# Designing a minibinder for an MpsC domain from Thermincola

The target is the Na+-translocating membrane potential-generating system MpsC domain-containing protein from Thermincola.

Target sequence: MSSDVIKYYGHTLLANTKKFFKELFAKGPDQLNIKIYEDIIVMQFSGILRKVELELWEWQHTDTITAYRTSLFELKKKGFIAMVEETVGREIVHLTFHLDIPDNSAVCLVILNKPL

Starting minibinder, 88 residues: NLNPRFSDFSLEELKELIREKLEEAGFDPADFERFLASSGGSGSSLISTVRSFFIYLDEVAKESGLGSEKMNRKIFNLYQKFIKRVFN

Predicted structure:
């Protein structure tokens, strides 16, 4: 897979992922970095919390935010998987989404069935 | 940064980095080494080692279940520090 093709998939995936998260959480990430190496996709999100969630965190309601976002992502996880698979033309064999409220960050790790 | 650079690591350097990060986070690297050995063909290349490490951490996170915020923060920080060193 040439470098230009990897850059194309990266840019398209970035746009689609931002849209997905904006639709899911009413706010997309302030920054999203996507790194692709063979069959691994690493997505790093920052600035993911809405203003109300930042206020709840300041009042030490972090567990509530974590539970809410984790549950909502799990509810829509199949839709996220389908979007990624359609975008890159591969099947996902493993996906991890890990949220850190105090850092206002998340990471998503995707393993594909074969390299792009 | 869409094309991470693995060329700066030998396989042995990558495995030592993983051991170091696991120890710093309070995990026993021997558990990962057993996981890697049981995964058939895993650990024979840079990419397969990274893949196995990510899968391993996800399994640890799931086994923690409703674990403390401290454990969640430890695993997240481990992901980020590793990604920074390997996928900069």
């Amino acid at each position: 897979m040439s470098s230009d093709v990897i850059k194309y998939y990266g840019h398209t995936l970035l746009a689609n992922t931002k849209k997905f998260f904006k639709e899911l959480f009413a706010k997309g990430p302030d920054q999203l970095n996507i790194k692709i190496y063979e069959d691994i996709i690493v997505m790093q999100f920052s600035g993911i919390l809405r203003k109300v969630e930042l206020e709840l965190w300041e009042w030490q309601h972090t567990d509530t935010i974590t539970a809410y976002r984790t549950s909502l992502f799990e509810l829509k996880k199949k839709g996220f998987i389908a979007m990624v698979e359609e975008t890159v033309g591969r099947e996902i064999v493993h996906l991890t989404f890990h949220l850190d409220i105090p850092d206002n960050s998340a990471v998503c790790l995707v393993i594909l069935n074969k390299p792009l | 940064n869409l094309n991470p650079r693995f060329s700066d690591f030998s396989l042995e350097e990558l495995k030592e980095l993983i051991r170091e990060k696991l120890e710093e986070a309070g995990f026993d690297p021997a558990d990962f080494e057993r996981f890697l050995a049981s995964s058939g063909g895993s650990g024979s290349s840079l990419i397969s080692t990274v893949r196995s490490f990510f899968i391993y951490l996800d399994e640890v996170a799931k086994e923690s279940g409703l674990g403390s915020e401290k454990m969640n923060r430890k695993i997240f920080n481990l992901y980020q520090k590793f990604i920074k060193r390997v996928f900069n």

All structures and binding effects here are computed, and only experiments could confirm them.

## Around the target's Y37 and D39

We begin with F6→L and I47→V in the binder. F6, in the N-terminal loop, rests against the target's Y37, while I47, in helix 3, touches Y37 and I40. The variant is predicted to bind more strongly than the starting design and becomes the current lead. Both smaller residues keep their partners, and the binder's F87 now reaches I40. Trimming may let this hydrophobic patch settle more closely.

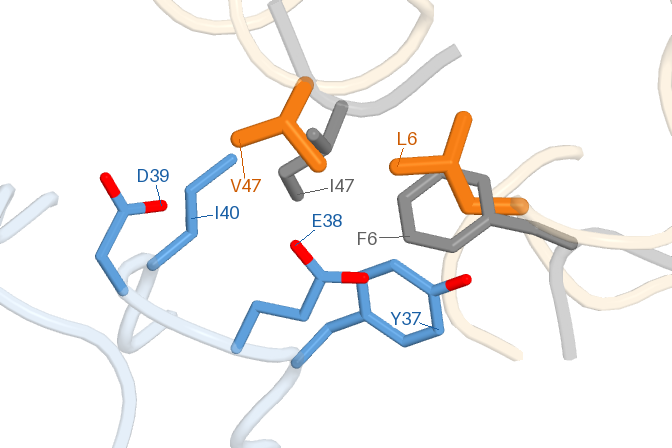
I47→V and F6→L near the target's Y37, E38, D39 and I40, with old side chains gray, new ones orange and target residues blue. Each close-up shows one of several predicted models, with close polar atoms joined by dashes; the text counts only contacts that most of the models share.

Next come R51→K, A61→F, E69→K and I83→M. R51 forms a salt bridge with the target's D39 and touches I111, A61 grazes H98, E69 meets T62, and I83 sits on V42. The predicted effect on binding is unfavorable, so the lead stays. K51 keeps the bridge, F61 leans on H98 and M83 holds V42, but K69 drifts from T62. The binder's N72 also loses a backbone hydrogen bond to H98. No single cause stands out.

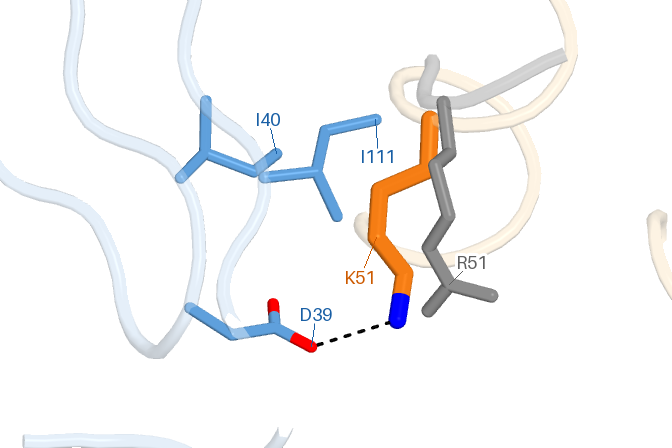
R51→K beside the target's D39, I40 and I111.

S7→I and R73→N alter a loop serine touching the target's Y37 and a helix 4 arginine that pairs with D100 and contacts P102. This variant is expected to bind far less tightly than the current lead. Neither new residue holds a steady contact, and the binder's I75 leaves H98. Asparagine is short and uncharged, so the missing salt bridge plausibly contributes.

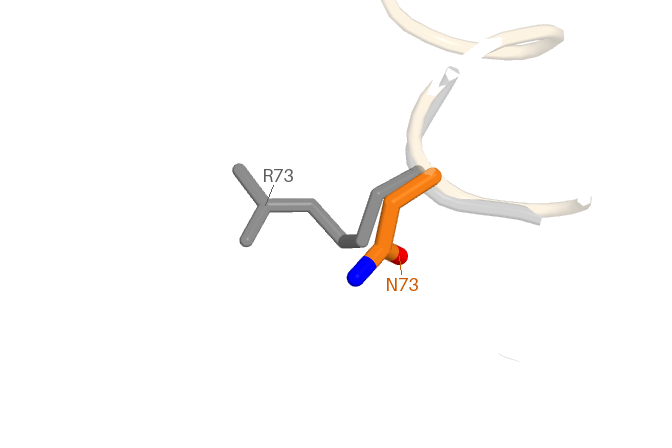
R73→N, with the old binder laid onto the new pose and no target residue close enough to draw.

## Helix 4 and the target's strands

Another variant combines E69→Q, F76→H, I83→V and N88→G. F76 lies across the target's H98, D100, D103, S105, A106 and V107; E69 touches T62, I83 touches V42, and N88 brushes K35. Its modelled binding greatly underperforms the current lead's. No reliable pose emerges, so new contacts cannot be read. Reducing hydrophobic surface at both 76 and 83 may leave helix 4 poorly anchored.

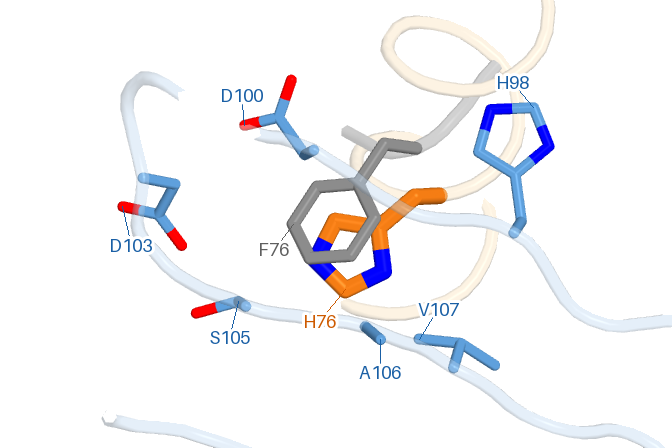
F76→H laid onto the earlier design's pose, with the target's H98, D100, D103, S105, A106 and V107.

S7→W and F76→I change the serine beside the target's Y37 and that same broadly contacting phenylalanine. Were the binder to adopt them, the predicted result would be a large loss of binding. W7 still meets Y37, but I76 reaches only H98 and D100, and the binder's R73 stops packing against D100. Shrinking position 76 with its neighbors unchanged may leave a gap, though W7 could share the blame.

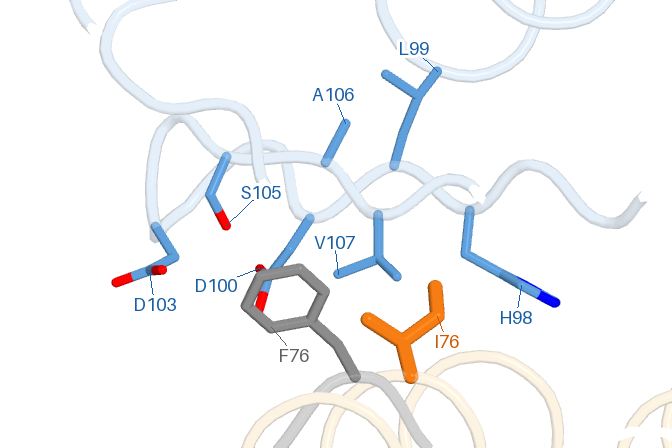
F76→I against the target's H98, L99, D100, D103 and S105 through V107.

With L6→V and I83→W, the residues replaced sit on the target's Y37 and V42, respectively. The modelled complex is likely looser than the current lead's. V6 keeps Y37, and W83 spreads over K35, V42 and Q44, hydrogen bonding to Q44. However, the binder's V47 and F87 both leave I40. The bulky ring may gain its contacts at other residues' expense.

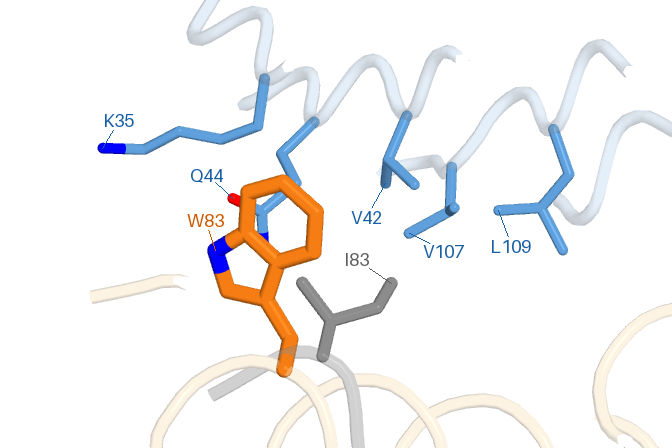
I83→W among the target's K35, V42, Q44, V107 and L109.

Q80→N and F87→A both shorten helix 4 side chains. Q80 hydrogen bonds to the target's Q44 and touches V107, while F87 covers Y37, I40 and V42. Here the predicted association is much weaker than in the current lead. N80 keeps the hydrogen bond but loses V107, and A87 reaches just K35 and Y37. The binder's L6 and V47 also leave Y37, suggesting that the phenylalanine helps organize this patch.

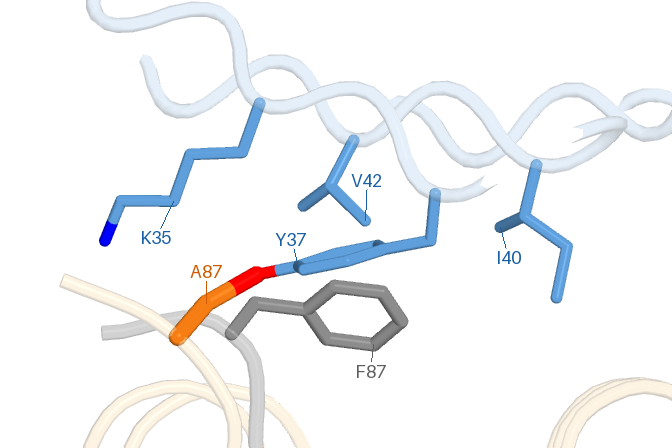
F87→A near the target's K35, Y37, I40 and V42.

L6→W and I83→N revisit the binder's contacts with the target's Y37 and V42. Their computed effect on binding is strongly unfavorable, and the variant has no dependable placement. A polar amide is probably a poor partner for valine, and tryptophan may crowd the loop, but the two effects cannot be separated.

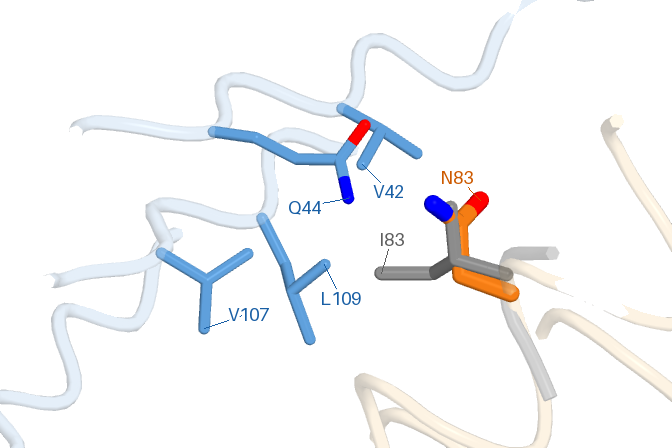
I83→N facing the target's V42, Q44, V107 and L109.

## The N-terminal loop and the charged contacts

L2→N and S7→D both fall in the binder's N-terminal loop, where L2 has no lasting target contact and S7 touches the target's Y37. The variant is predicted to bind more tightly and takes over as the current lead. N2 stays away from the interface, while D7 adds a hydrogen bond to Y37. A carboxylate is a good acceptor for a tyrosine hydroxyl, which may explain the gain, although N2 could help indirectly.

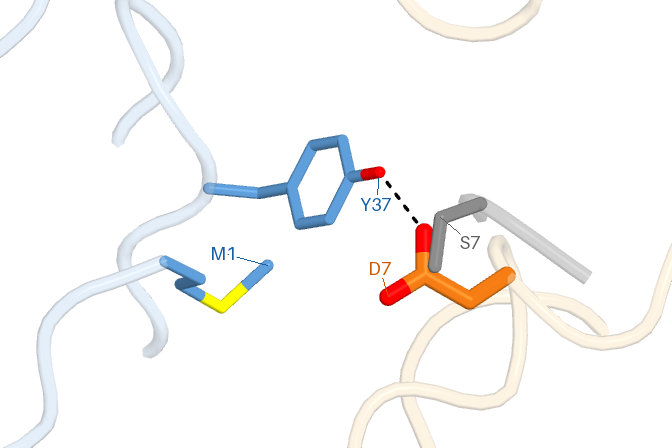
S7→D with the target's M1 and Y37.

R51→Q, E69→M, R73→P and Y79→Q arrive together. The arginines pair with the target's D39 and D100, E69 skims T62, and Y79 lies on T96, H98, V107 and L109. Predicted binding falls far short of the current lead's, with no trustworthy pose. Neither salt bridge can survive these mutations, and proline tends to disrupt helices, so several causes are plausible.

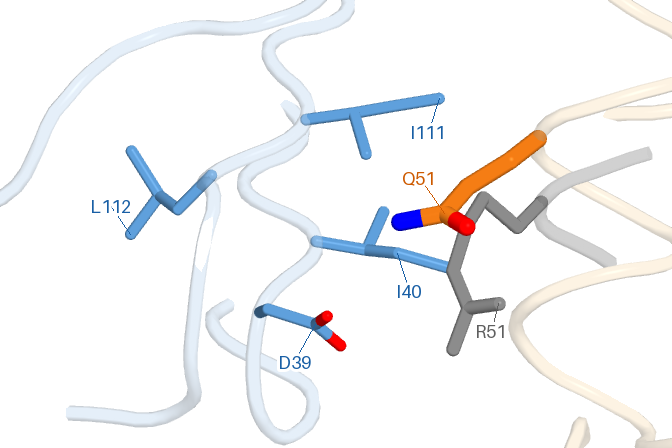
R51→Q near the target's D39, I40, I111 and L112.

## Facing the target's T96, H98 and D100

The next set is N3→S, F76→A, Y79→E and Q80→L. N3 makes no stable contact. F76 spans the target's H98, D100 and S105 through V107; Y79 covers T96, H98, V107 and L109; and Q80 hydrogen bonds to Q44 and touches V107. Adopting all four is predicted to improve binding, and this variant becomes the current lead.

The binder shifts its pose. S3 remains free and A76 only grazes H98, but E79 hydrogen bonds to T96 and H98, and L80 settles onto H98, D100 and V107. The binder's I83 gains L109 and K84 reaches D100, while D7 gives up its bond to Y37. Leucine apparently takes over part of the surface that F76 covered, which could explain why losing the ring is tolerated here. No mutation can be credited alone.

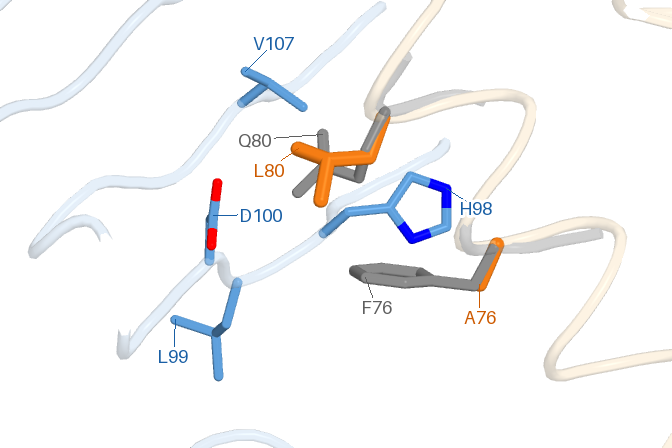
F76→A and Q80→L by the target's H98, L99, D100 and V107, with the old binder laid onto the new pose.

D7→E, D8→S, A76→R and L80→K follow. D7 now only brushes the target's Y37, D8 has no steady partner, A76 skims H98, and L80 contacts H98, D100 and V107. The modelled complex is likely much looser than the current lead's. The pose moves again: E7 touches Y37 and R76 hydrogen bonds to the backbone of F97, but K80 keeps only H98, and the binder's I55 leaves H94 and I111. Long, charged side chains may fit poorly here, even with D100 nearby.

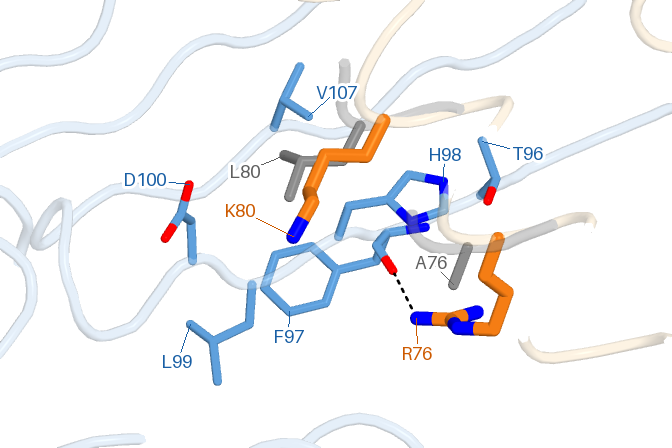
L80→K and A76→R along the target's T96 through D100 and V107.

R51→L, A76→H, E79→Y and L80→R replace the bridge to the target's D39, a glancing contact with H98, the hydrogen bonds to T96 and H98, and the leucine over V107. The computed interaction is far weaker than in the current lead, and no convincing pose is found. Although tyrosine served at 79 earlier, this combination probably removes too many anchors at once.

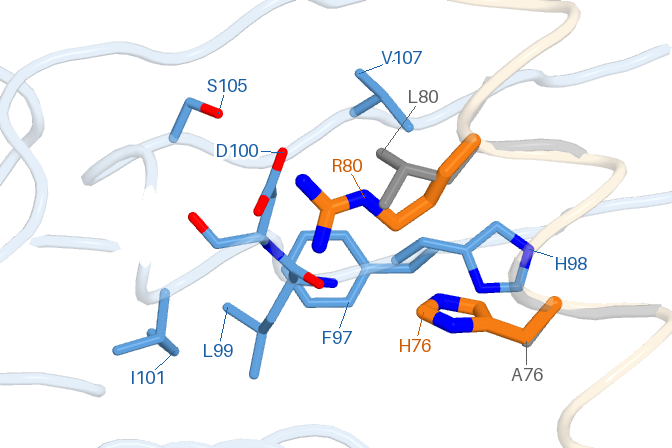
A76→H and L80→R laid onto the earlier design's pose, near the target's F97 through I101, S105 and V107.

## Helix 3 and the end of helix 4

In the variant with V47→T, V50→F, A76→Y and N88→Y, both valines being replaced touch the target's I40, and V47 also meets E38. A76 grazes H98, and N88 grazes K35 and Q44. The predicted effect on binding is very unfavorable. T47 hydrogen bonds to E38, F50 reaches L109, Y76 bonds to H98 and L99, and Y88 touches Q44. Yet the binder's E79 loses its bond to T96, and I55 leaves I111. The added bulk may displace contacts that matter more.

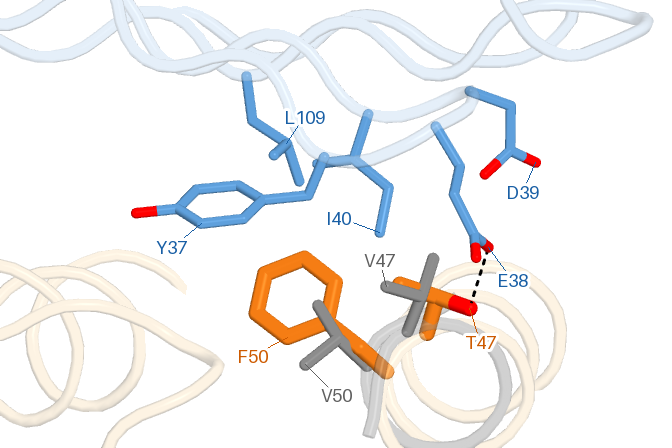
V47→T and V50→F beside the target's Y37 through I40 and L109.

V50→P, R51→K, I55→V and A76→G mostly concern helix 3. V50 touches the target's I40, R51 bridges to D39, I55 rests on H94 and I111, and A76 skims H98. This binder is expected to hold the target much less tightly than the current lead does. K51 preserves the bridge and G76 still skims H98, but P50 and V55 lose steady contact. Proline and glycine may also destabilize their helices.

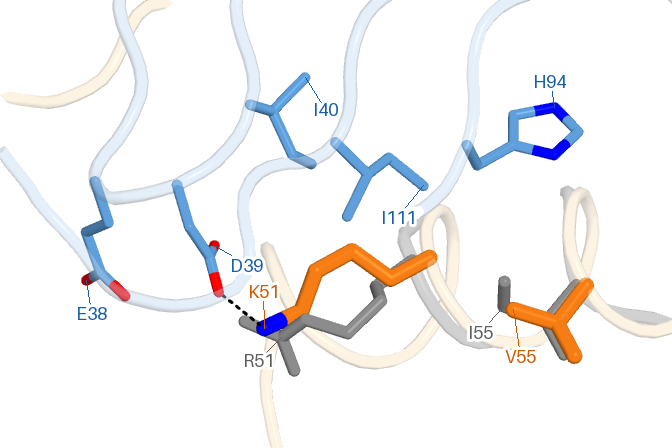
R51→K and I55→V with the target's E38, D39, I40, H94 and I111.

I83→M and N88→D change an isoleucine lying on the target's V107 and L109 and the terminal residue brushing K35 and Q44. Predicted binding roughly parallels that of the current lead, which stays in place. M83 adds C108 to its partners and D88 hydrogen bonds to Q44, while the binder's L80 and K84 lose V107. Gains and losses appear to cancel.

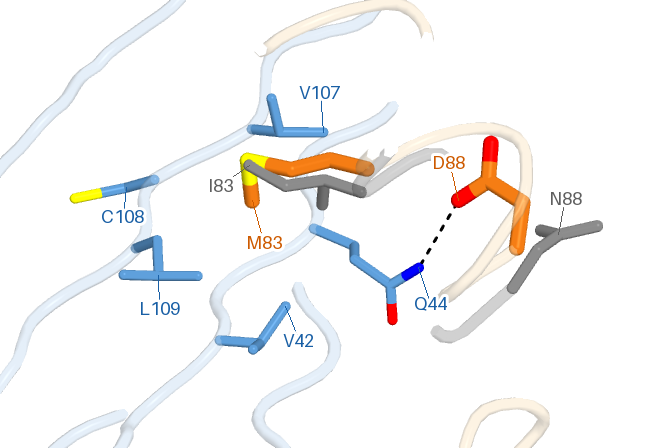
I83→M and N88→D near the target's V42, Q44, V107, C108 and L109.

R51→E and A76→Q swap out the arginine contacting the target's D39 and I111, and the alanine at the edge of H98. Taking them on would bring a large predicted loss of binding. The variant has no reliable pose. Glutamate would face the acidic E38 and D39, making repulsion a likely factor, though Q76 may also interfere.

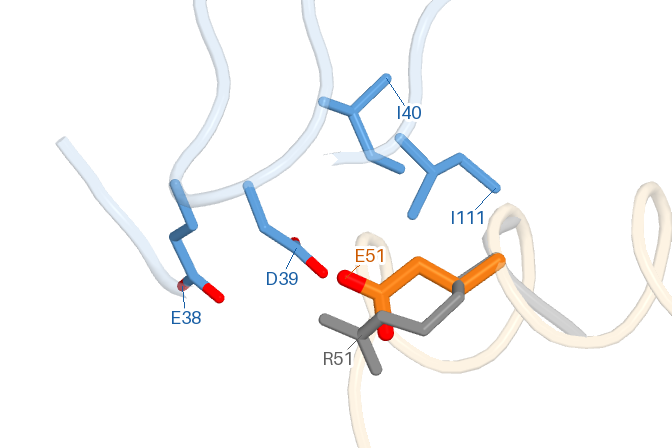
R51→E laid onto the earlier design's pose, by the target's E38, D39, I40 and I111.

P4→S and D58→Q involve a loop proline with no stable contact and a helix 3 aspartate against the target's H94. The computed complex is likely far looser than the current lead's, and its arrangement is uncertain. Aspartate may suit the histidine better than a longer amide does, but such modest contacts do not explain so large a drop.

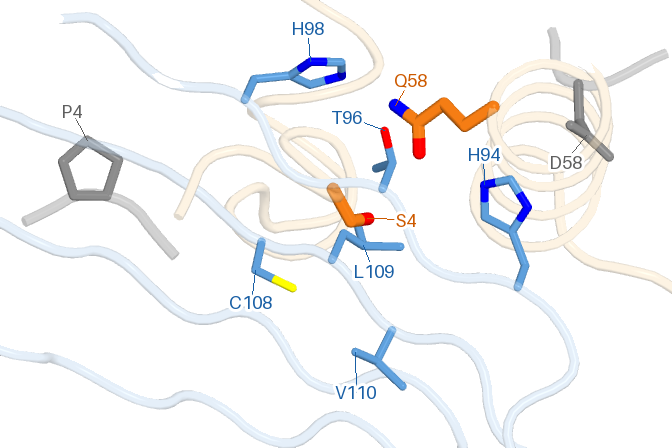
D58→Q and P4→S laid onto the earlier design's pose, with the target's H94, T96, H98, C108, L109 and V110.

L80→I and I83→K alter the leucine on the target's H98, D100 and V107 and the isoleucine on V107 and L109. The predicted attachment is much weaker than in the current lead. The pose shifts, I80 retains only H98, and the binder's F54 and I55 lose contacts. K83 still lies against V107 and L109, where its charge is probably unwelcome, and isoleucine's earlier branch may limit its reach at 80.

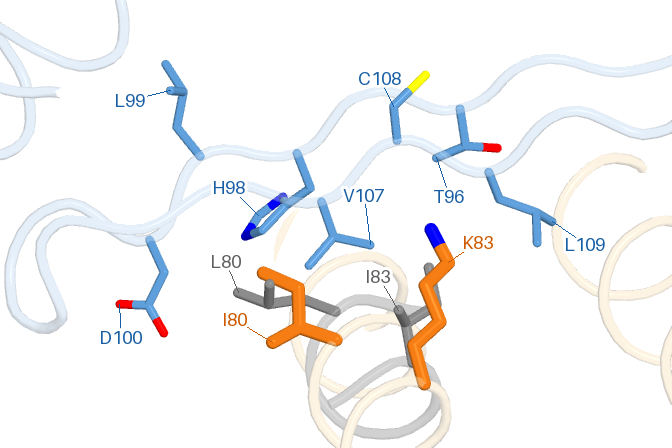
I83→K and L80→I over the target's T96, H98, L99, D100 and V107 through L109.

## What this target wants

The best design carries L2→N, N3→S, F6→L, S7→D, I47→V, F76→A, Y79→E and Q80→L. It is predicted to bind far better than the start, with a confidently modelled interface.

Final sequence: NNSPRLDDFSLEELKELIREKLEEAGFDPADFERFLASSGGSGSSLVSTVRSFFIYLDEVAKESGLGSEKMNRKIANLELKFIKRVFN

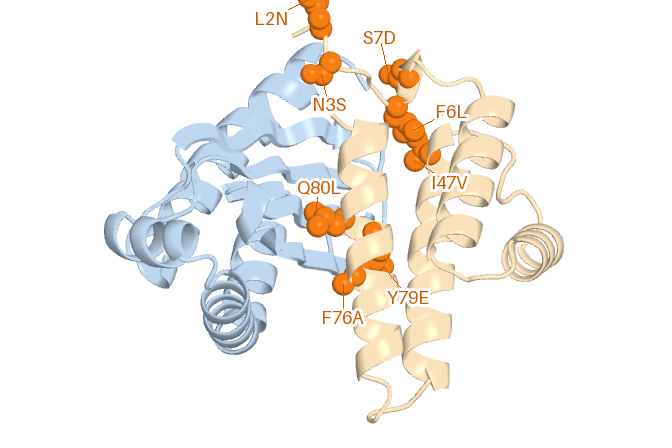
The whole final complex, with the target pale blue, the binder pale orange and side chains that differ from the start as orange spheres.

The predictions favor a hydrophobic center with well-matched polar edges, though mutations always came in groups, so each preference is an inference. Compact nonpolar binder residues suit the target's Y37 and I40: L6 on the former, V47 and V50 on the latter. The binder's aromatic F87 covers Y37 and V42, F54 lies on T96 and L109, and I55 reaches H94 and I111. Leucine at 80 and isoleucine, or perhaps methionine, at 83 fit the surface around V107.

At the edges, the modelled interface favors the binder's R51 opposite the target's D39, D58 beside H94, and E79 hydrogen bonding to T96 and H98. The binder's K84 forms salt bridges with D100 and D103 and a hydrogen bond with S105. Alanine suits position 76 when accompanied by E79 and L80.

The predictions argue against losing the positive charge at binder position 51, putting polar or charged residues at 83, and placing long basic ones at 80. They also discourage shrinking F87, adding prolines to the helices, and restoring bulk at 76 once its neighbors have repacked. Extra contacts appear to be worth little when they displace these anchors.